The target was a DUF433 domain-containing protein from Bryobacterales. Its binding site was largely helical, bordered by short strands and loops, and the binder was a 122-residue nanobody.

Target sequence: MASEHVEQREGVYYLPGTRVSLDSIVYAFREGCSPESIREDFEGLTLARVYGAIAFYLDHQADIDAYLAQRKERWAELERQGTSASPDLQARLERARGSVPFPR

Starting binder: QWQLVESGGGLVQAGGSLRLSCTASGFKLRRYYVGWYRQTAGNEREWVAFITPSGSALYADSVKGRFTISRDNAKNTVYLQMNSLKPEDTAVYYCAAASDPYSLYTIRPDYWGQGTPVTVSS

The two are predicted to dock like this:
């Protein structure tokens, strides 16, 4: 699902043209942070983009809540193990580590 | 604009300790998952530790029990306390931040630091 307020890349929702995820905006909103305070957490965002992301969330709340829950559950599983990454996490890190340019 | 800056690296003897810092500017880390990675010359980057926004931590087997990741949101900084250092810990250490854990899993974070070198001599 996409709109002028949200774009999806590799299964993750972002604010268009940025690296700011919808997750960041929604979690801050759920904690009661004002759109103005949320904007201040992310240099370069406009207030209009923050409000647009919140409006998108509220219009698609059930779908986005499910999306966020699914993404959070993987991390909770790792936390319950209380150790280094499972073989699956380590395998994913091994497969991906050569595909991301390392900043210099 | 935005950046992550690692500091605290250097030369230390085996058995010693160092504390690395990763400080953000241009954005606040309090809502970010933060990871430490390390890379030796000629090798791929290796995961070291992750910390959640709430402060829960995960560690690679090779460092568990010796390294501790922590966060201080008031200083916009994440730390890696490295104790009982071994020559095998010699690497350039990088911090990375992502707003979701999957991005750290796939080494596609929102932000990377430039690295701080750590050398552990025997």
């Amino acid at each position: 699902m996409a709109s002028e307020h949200v774009e999806q890349r590799e299964g993750v929702y972002y604010l268009p043209g940025t690296r700011v995820s919808l997750d960041s905006i929604v979690y801050a909103f759920r904690e009661g942070c004002s759109p103005e305070s949320i904007r201040e957490d992310f240099e370069g965002l406009t207030l209009a983009r923050v409000y647009g992301a919140i409006a998108f969330y509220l219009d698609h709340q059930a779908d986005i809540d499910a999306y966020l829950a699914q993404r959070k559950e993987r991390w909770a599983e790792l936390e319950r193990q209380g150790t280094s990454a499972s073989p699956d996490l380590q395998a994913r890190l091994e497969r991906a580590r050569g595909s991301v340019p390392f900043p210099r | 604009q935005w950046q992550l800056v690692e500091s605290g690296g250097g030369l230390v003897q085996a058995g010693g300790s160092l504390r690395l810092s990763c400080t953000a500017s241009g954005f606040k880390l309090r809502r970010y998952y933060v990871g430490w990675y390390r890379q030796t010359a000629g090798n791929e980057r290796e995961w070291v530790a992750f910390i959640t926004p709430s402060g829960s931590a995960l560690y690679a087997d090779s460092v568990k029990g010796r390294f501790t990741i922590s966060r201080d949101n008031a200083k916009n900084t994440v730390y890696l306390q490295m104790n009982s250092l071994k020559p095998e810990d010699t690497a350039v250490y990088y911090c990375a931040a992502a707003s979701d854990p999957y991005s750290l899993y796939t080494i596609r974070p929102d932000y990377w630091g430039q690295g701080t070198p750590v050398t552990v001599s025997s």

All structures and binding outcomes described here were computed rather than measured. Residues were numbered sequentially along each chain, without an antibody numbering scheme. Each design was made from the best so far, called the baseline, and its swaps were kept only if it ranked higher.

## Design 1

The binder swaps were S to D at position 99 and Y to N at position 102, both in CDR3. S99 had hydrogen-bonded to target S21, while Y102 had grazed target R71 and R92. After these swaps, the binder was predicted to bind more loosely. No reliable pose was obtained, and the effects of the added charge and the lost ring could not be separated.

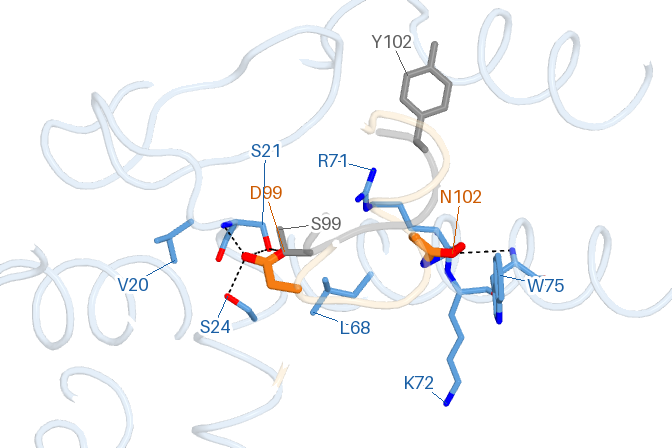
S to D at position 99 and Y to N at position 102, with old side chains gray, new ones orange, and target residues, including S21, R71 and W75, blue. In every panel, a dashed line is a polar contact in that particular model; the text follows the consensus of the predictions, so the two can differ.

## Design 2

This design combined R to L at position 31 (CDR1) with I to M at position 107 (CDR3). R31 had rested on target A28 and formed salt bridges with target E31 and D41, and I107 had contacted target L93. The pair was expected to lower affinity. The pose was uncertain, but leucine cannot form salt bridges, a plausible cost to which the methionine may have added.

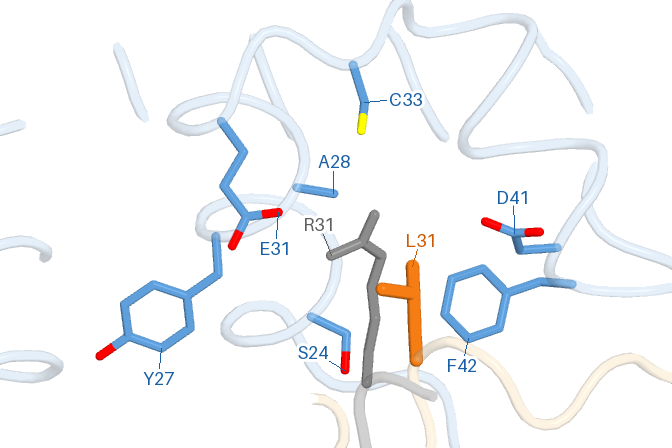
R to L at position 31, near target A28, E31 and D41.

## Design 3

The swap was Y to F at position 105, where the CDR3 tyrosine had lain against target L78 and L89. In predicted binding, the variant was on par with the baseline. Its contacts could not be placed reliably, but the result suggested that the hydroxyl was dispensable.

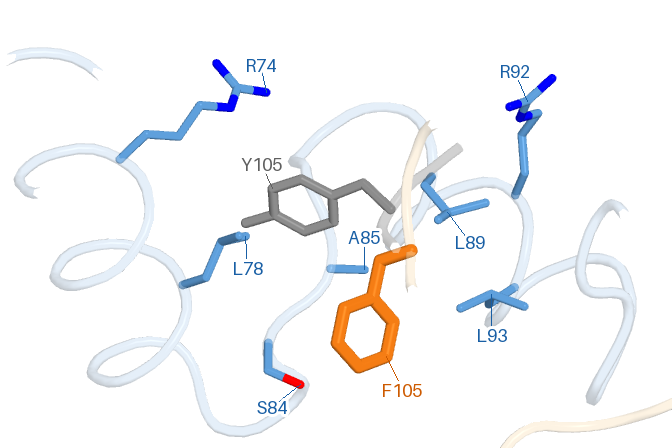
Y to F at position 105, with target L78, L89 and L93.

## Design 4

D to A at position 110 shortened a CDR3 residue that had leaned on target R19 and hydrogen-bonded to it through the binder's backbone. Benchmarked against the baseline, the variant ranked equally for computed binding. No dependable pose emerged, though the carboxylate apparently offered little net benefit.

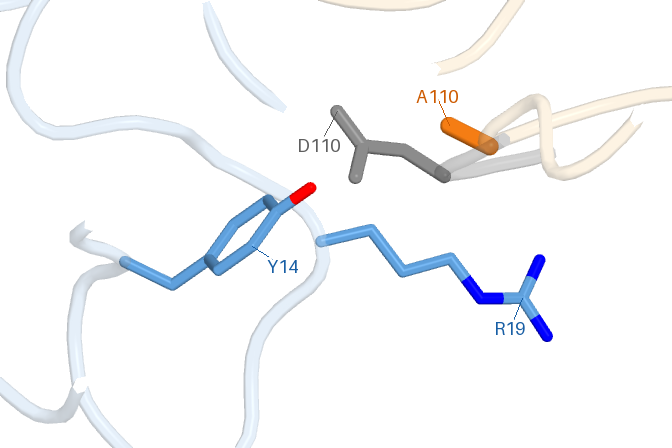
D to A at position 110, beside target Y14 and R19.

## Design 5

T to H at position 52 (CDR2) accompanied T to W at position 106 (CDR3). T52 had contacted target W75, and T106 had only brushed target A96. Overall, predicted binding moved in neither direction. With the pose unresolved, the larger side chains may both have been tolerated or may have offset each other.

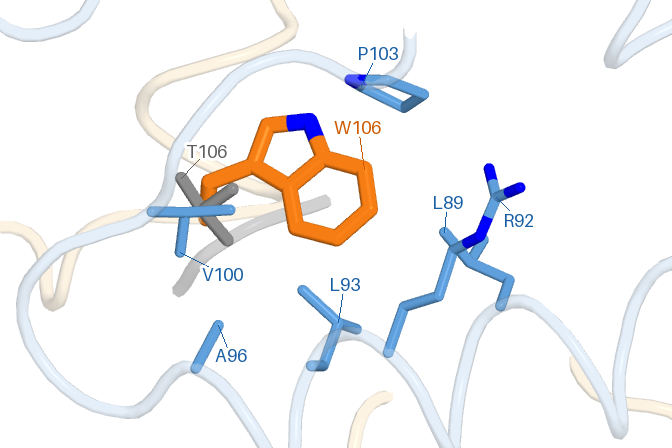
T to W at position 106, near target R92, L93 and A96.

## Design 6

CDR3 received S to T at position 99 and P to E at position 109. S99 had hydrogen-bonded to target S21, whereas P109 had made no persistent contact. After these swaps, the binder was predicted to bind more tightly, and it became the baseline.

In a shifted pose, T99 hydrogen-bonded to the backbone of target R19 and S21, used its own backbone to bond with S21 and S24, and nestled against V20 and F42. E109 lightly touched target R19 and F102. Binder R31 gained contact with target F42, and binder Y32 bonded to the backbone of target E43. Packing was lost between binder D100 and target R71, and between binder Y105 and target L78 and L89. Threonine's extra methyl plausibly added nonpolar contact while preserving the hydroxyl, but neither swap was tested alone.

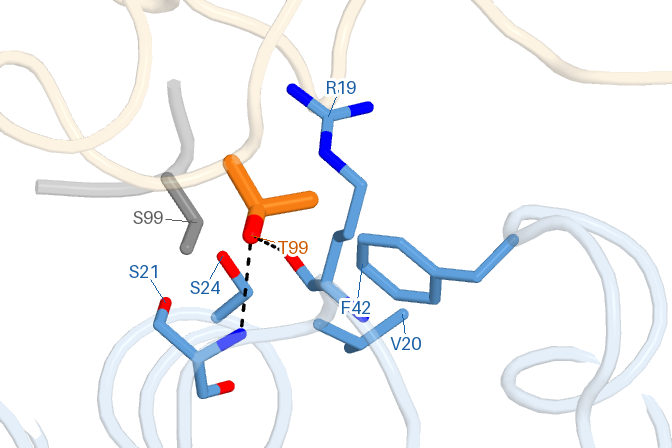
S to T at position 99, among target R19, V20, S21, S24 and F42.

## Design 7

E to V at position 109 replaced the CDR3 glutamate that had grazed target R19 and F102. The swap was expected to reduce affinity. Valine made no lasting contact and the pose moved. Binder R108 gained a salt bridge with target E10, but binder K28 and Y32 lost their hydrogen bonds to the backbone of target D41 and E43, respectively. An acidic residue may have better suited the positively charged R19.

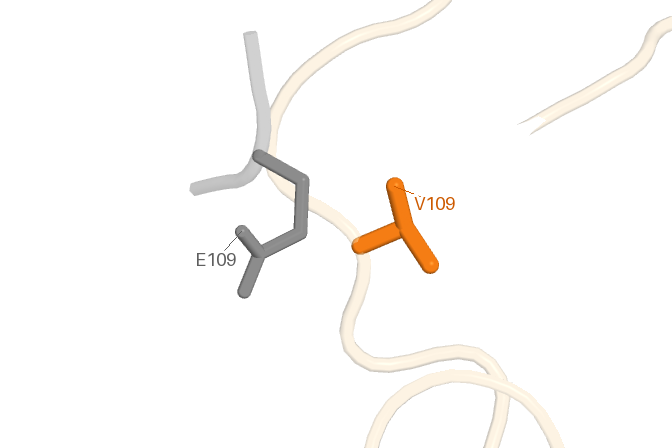
E to V at position 109, with the old binder overlaid on the new pose and no target residue near enough to draw.

## Design 8

The swap was L to I at position 104 in CDR3, where leucine had packed against target F102. In modelled binding, the variant matched the baseline. Isoleucine held no stable contact, suggesting that the leucine's packing had contributed little.

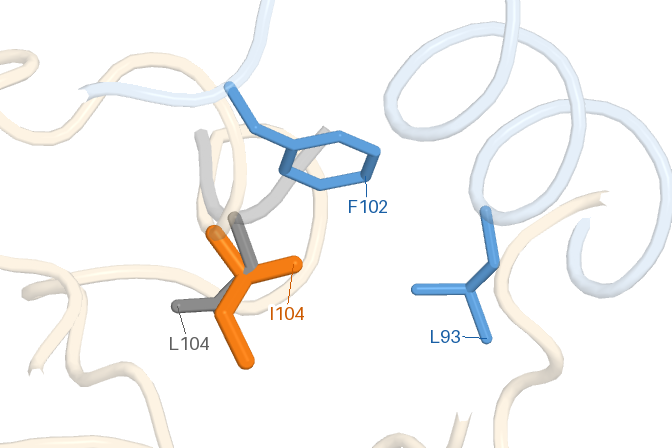
L to I at position 104, with target L93 and F102.

## Design 9

L to I at position 58 altered a CDR2 residue that had rested on target G82. Compared with the baseline, the variant ranked about equally for predicted binding. The pose shifted, placing I58 against target W75 and E79, while binder R45 and W47 reached target F102 and T83, respectively. These rearranged contacts apparently brought no net advantage.

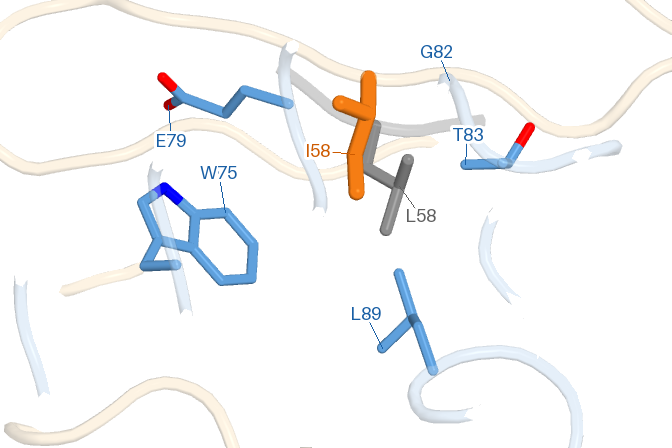
L to I at position 58, near target W75, E79 and G82.

## Design 10

Y to Q at position 105 removed a CDR3 ring that, in this baseline, had lain against target R92 and L93. On balance, computed binding stayed level. Glutamine only skimmed target Q90 and L93, and binder T99 lost its backbone hydrogen bond to target S24. Together with the earlier phenylalanine, this suggested a tolerant position.

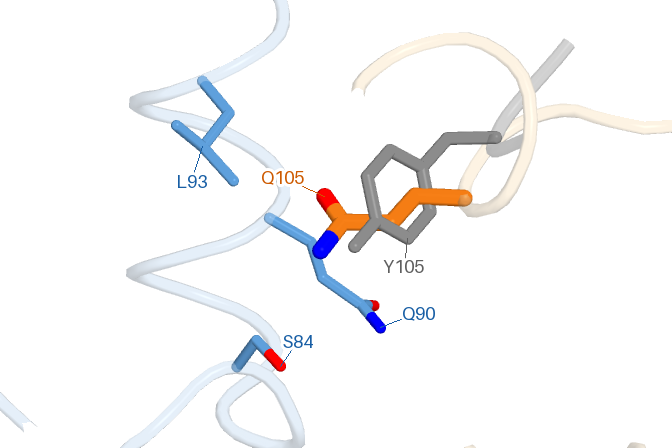
Y to Q at position 105, with the old binder overlaid on the new pose, near target S84, Q90 and L93.

## Design 11

The swap was Y to F at position 102, where the CDR3 tyrosine had hydrogen-bonded to target R74. After it, the binder was predicted to bind more tightly, and the swap was carried forward. Binder F102 packed against target R74 and W75, and binder L58 gained contact with target E79. Without a hydroxyl to satisfy, the ring may have settled more readily against this helix.

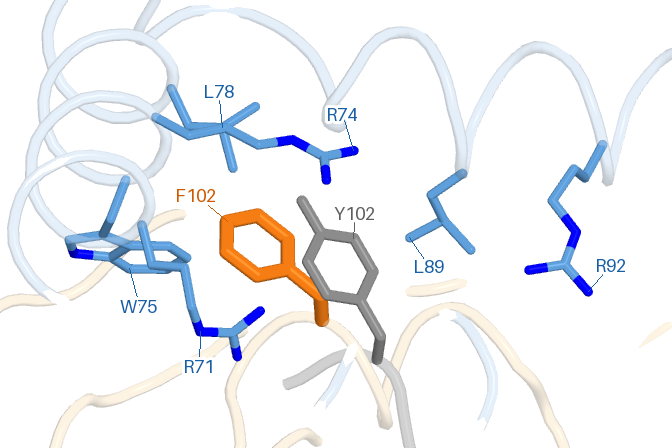
Y to F at position 102, facing target R71, R74, W75 and L78.

## Design 12

R to K at position 31 (CDR1) was paired with D to E at position 100 (CDR3). R31 had contacted target A28, D41 and F42, with salt bridges to E31 and D41. D100 had touched target V12 and formed a salt bridge with R71, close to the like-charged D23. The swaps were expected to lower affinity.

K31 lost the D41 bridge and the A28 contact. E100 packed against target V12, S21 and D23 and bridged to both R71 and R97. Binder F27 lost its packing with target F42, and binder K28 its packing and backbone bond with D41. A loosened CDR1 may have outweighed the new bridge, although neither swap was isolated.

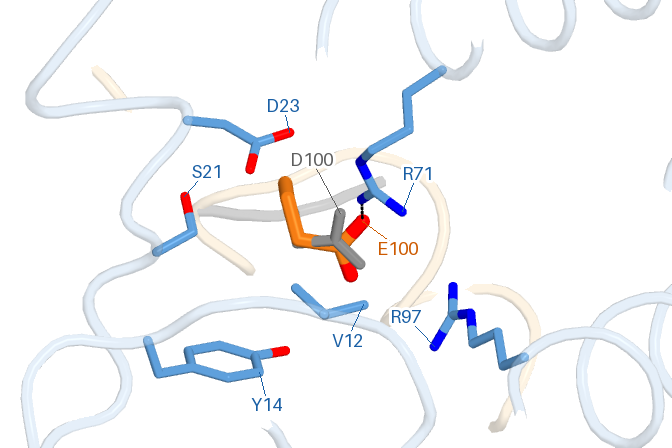
D to E at position 100, among target V12, D23, R71 and R97.

## Design 13

Y to M at position 32 replaced a CDR1 ring that had sat against target F42. In predicted binding, the variant was far inferior to the baseline. Methionine scarcely reached F42, and the pose shifted. Binder F27 and R31 also lost contact with F42, and F27 with target E43. Binder W2 gained contact with target V20 and, like binder G26, bonded to the backbone of E43. A flexible chain probably could not support the surrounding packing as the ring had.

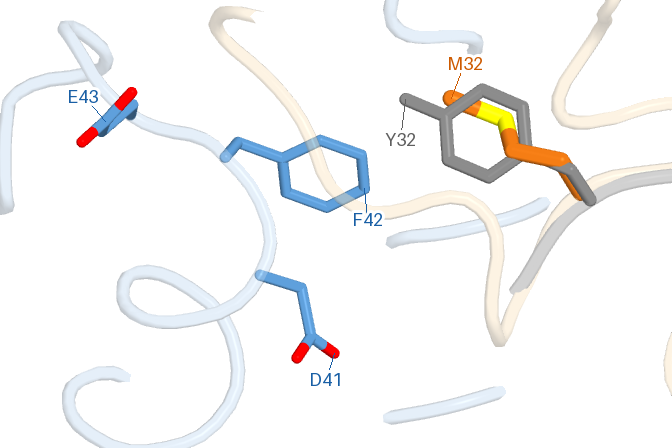
Y to M at position 32, beside target D41, F42 and E43.

## Design 14

Y to F at position 32 removed only the hydroxyl from the same ring against target F42. Benchmarked against the baseline, the variant ranked lower for computed binding. F32 still met F42, but binder F27 lost its packing with target F42 and E43. Binder W2 traded packing on E43 for a bond to its backbone, and binder L58 and D61 gained contacts with target G82 and T83, respectively. The smaller loss than with methionine suggested that both ring and hydroxyl mattered, the latter perhaps through the bond to E43 seen in design 6.

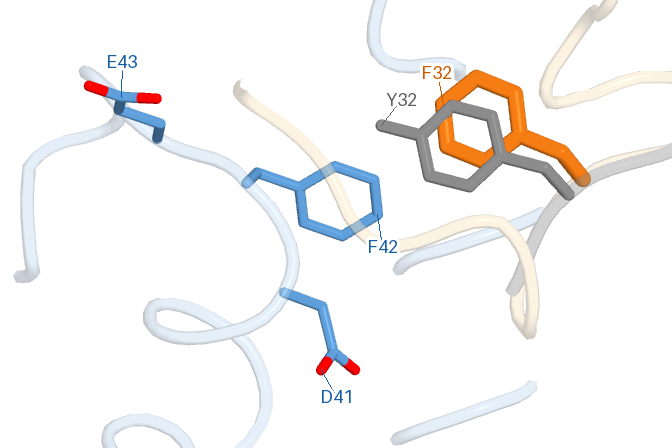
Y to F at position 32, beside target D41, F42 and E43.

## Design 15

The swap was S to A at position 103, where the CDR3 serine had grazed target Y14. Predicted binding showed no clear movement. Alanine touched Y14 just as lightly, while the pose shifted and binder L58 lost contact with target E79. The hydroxyl seemed to matter little in this baseline.

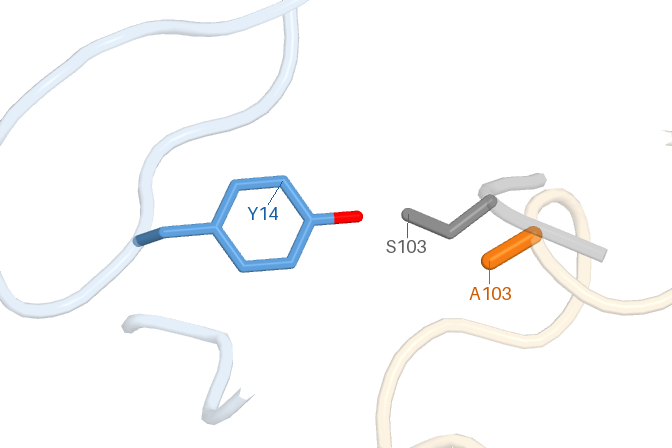
S to A at position 103, next to target Y14.

## Design 16

D to P at position 110 replaced a CDR3 aspartate that by then made only marginal contact with target R19. After this swap, the binder was predicted to bind more loosely. P110 formed a backbone hydrogen bond to R19, so the contacts did not explain the decline. Proline's restricted geometry may have strained the loop.

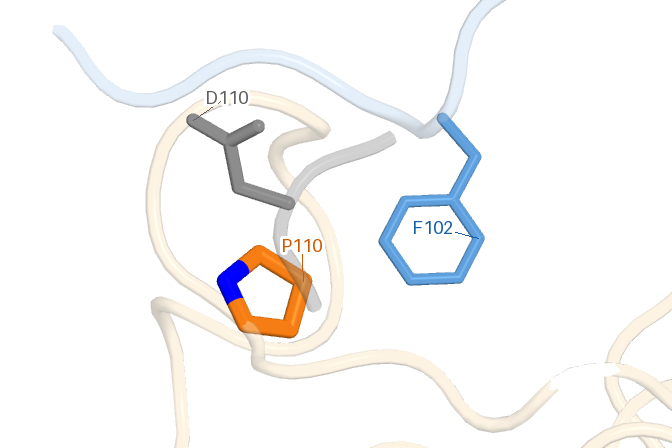
D to P at position 110, with the old binder overlaid on the new pose, near target F102.

## Design 17

D to L at position 110 exchanged the same aspartate, at the fringe of target R19, for a nonpolar side chain. The swap was expected to raise affinity greatly, and this design became the baseline. L110 made a backbone hydrogen bond to R19, and binder Y105 gained contact with target W75. Proline had also made that bond, and alanine had removed the charge without benefit in the starting binder, so neither feature alone explained the gain. Leucine's bulk on an unrestricted backbone may have helped seat CDR3.

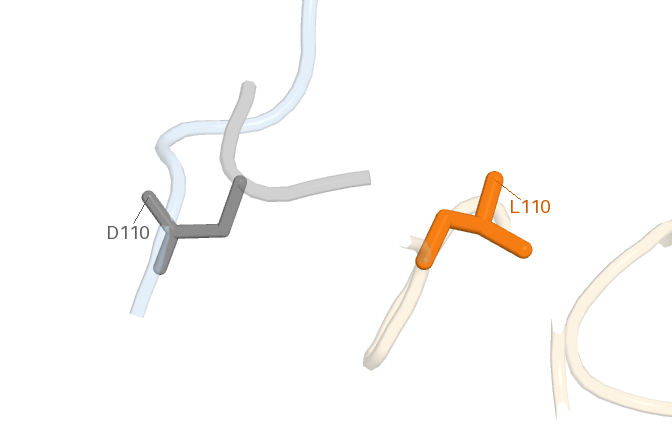
D to L at position 110, with the old binder overlaid on the new pose and no target residue near enough to draw.

## Design 18

L to I at position 104 was applied to the new baseline, in which this CDR3 leucine had brushed target L89. In modelled binding, the variant was on par with the baseline and was not kept. Isoleucine made no persistent contact, and binder F102 lost its packing with target L78. As before, position 104 appeared peripheral.

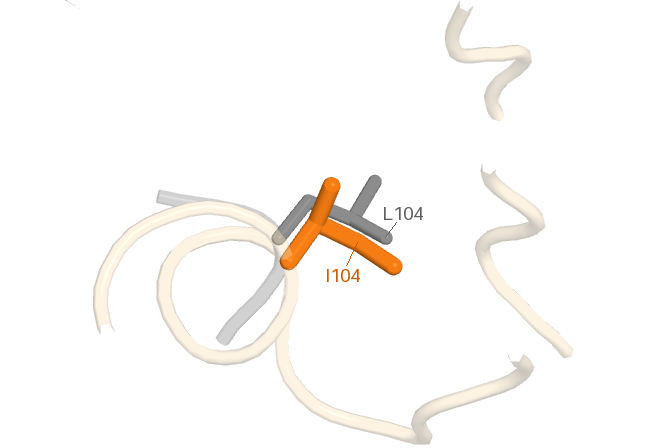
L to I at position 104, with no target residue near enough to draw.

## Overall design and target preferences

Design 17 was the best overall, with a confidently modelled interface and predicted binding far better than that of the start. It carried S to T at position 99, Y to F at position 102, P to E at position 109 and D to L at position 110.

Final binder: QWQLVESGGGLVQAGGSLRLSCTASGFKLRRYYVGWYRQTAGNEREWVAFITPSGSALYADSVKGRFTISRDNAKNTVYLQMNSLKPEDTAVYYCAAATDPFSLYTIRELYWGQGTPVTVSS

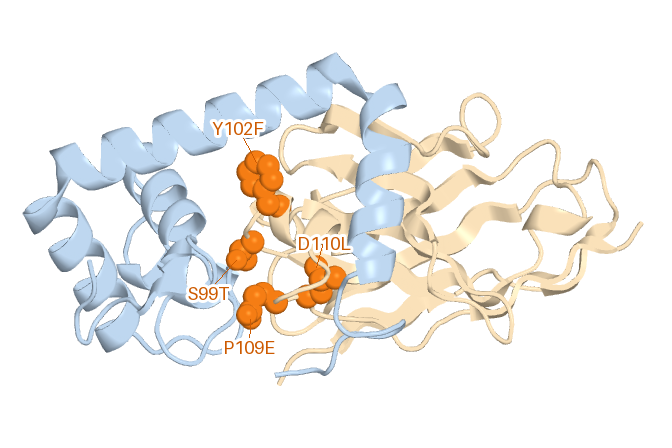
The final complex, with the target pale blue, the binder pale orange, and side chains differing from the start shown as orange spheres.

The predictions favored a binder that engaged three patches. At the acidic and aromatic patch, CDR1 did best with arginine at position 31, bridging target E31 and D41, and tyrosine at 32, meeting target F42 and the backbone of E43. Around target R19 to S21, the favored CDR3 combined threonine at 99 for hydrogen bonding and packing, leucine at 110, and glutamate at 109, which formed a salt bridge with target R9 in the final model. On the helical face around target W75, phenylalanine was preferred to tyrosine at 102. Binder F50, T52, L58, P101 and Y105 also surrounded W75, and binder D100 paired with target R71.

Binder positions 58, 103, 104 and 105 tolerated the swaps tried. The predictions disfavored phenylalanine and especially methionine at 32, valine at 109 and proline at 110. Designs with aspartate at 99, asparagine at 102, glutamate at 100, methionine at 107 or a replacement for R31 also ranked lower, although those swaps were tested only in pairs.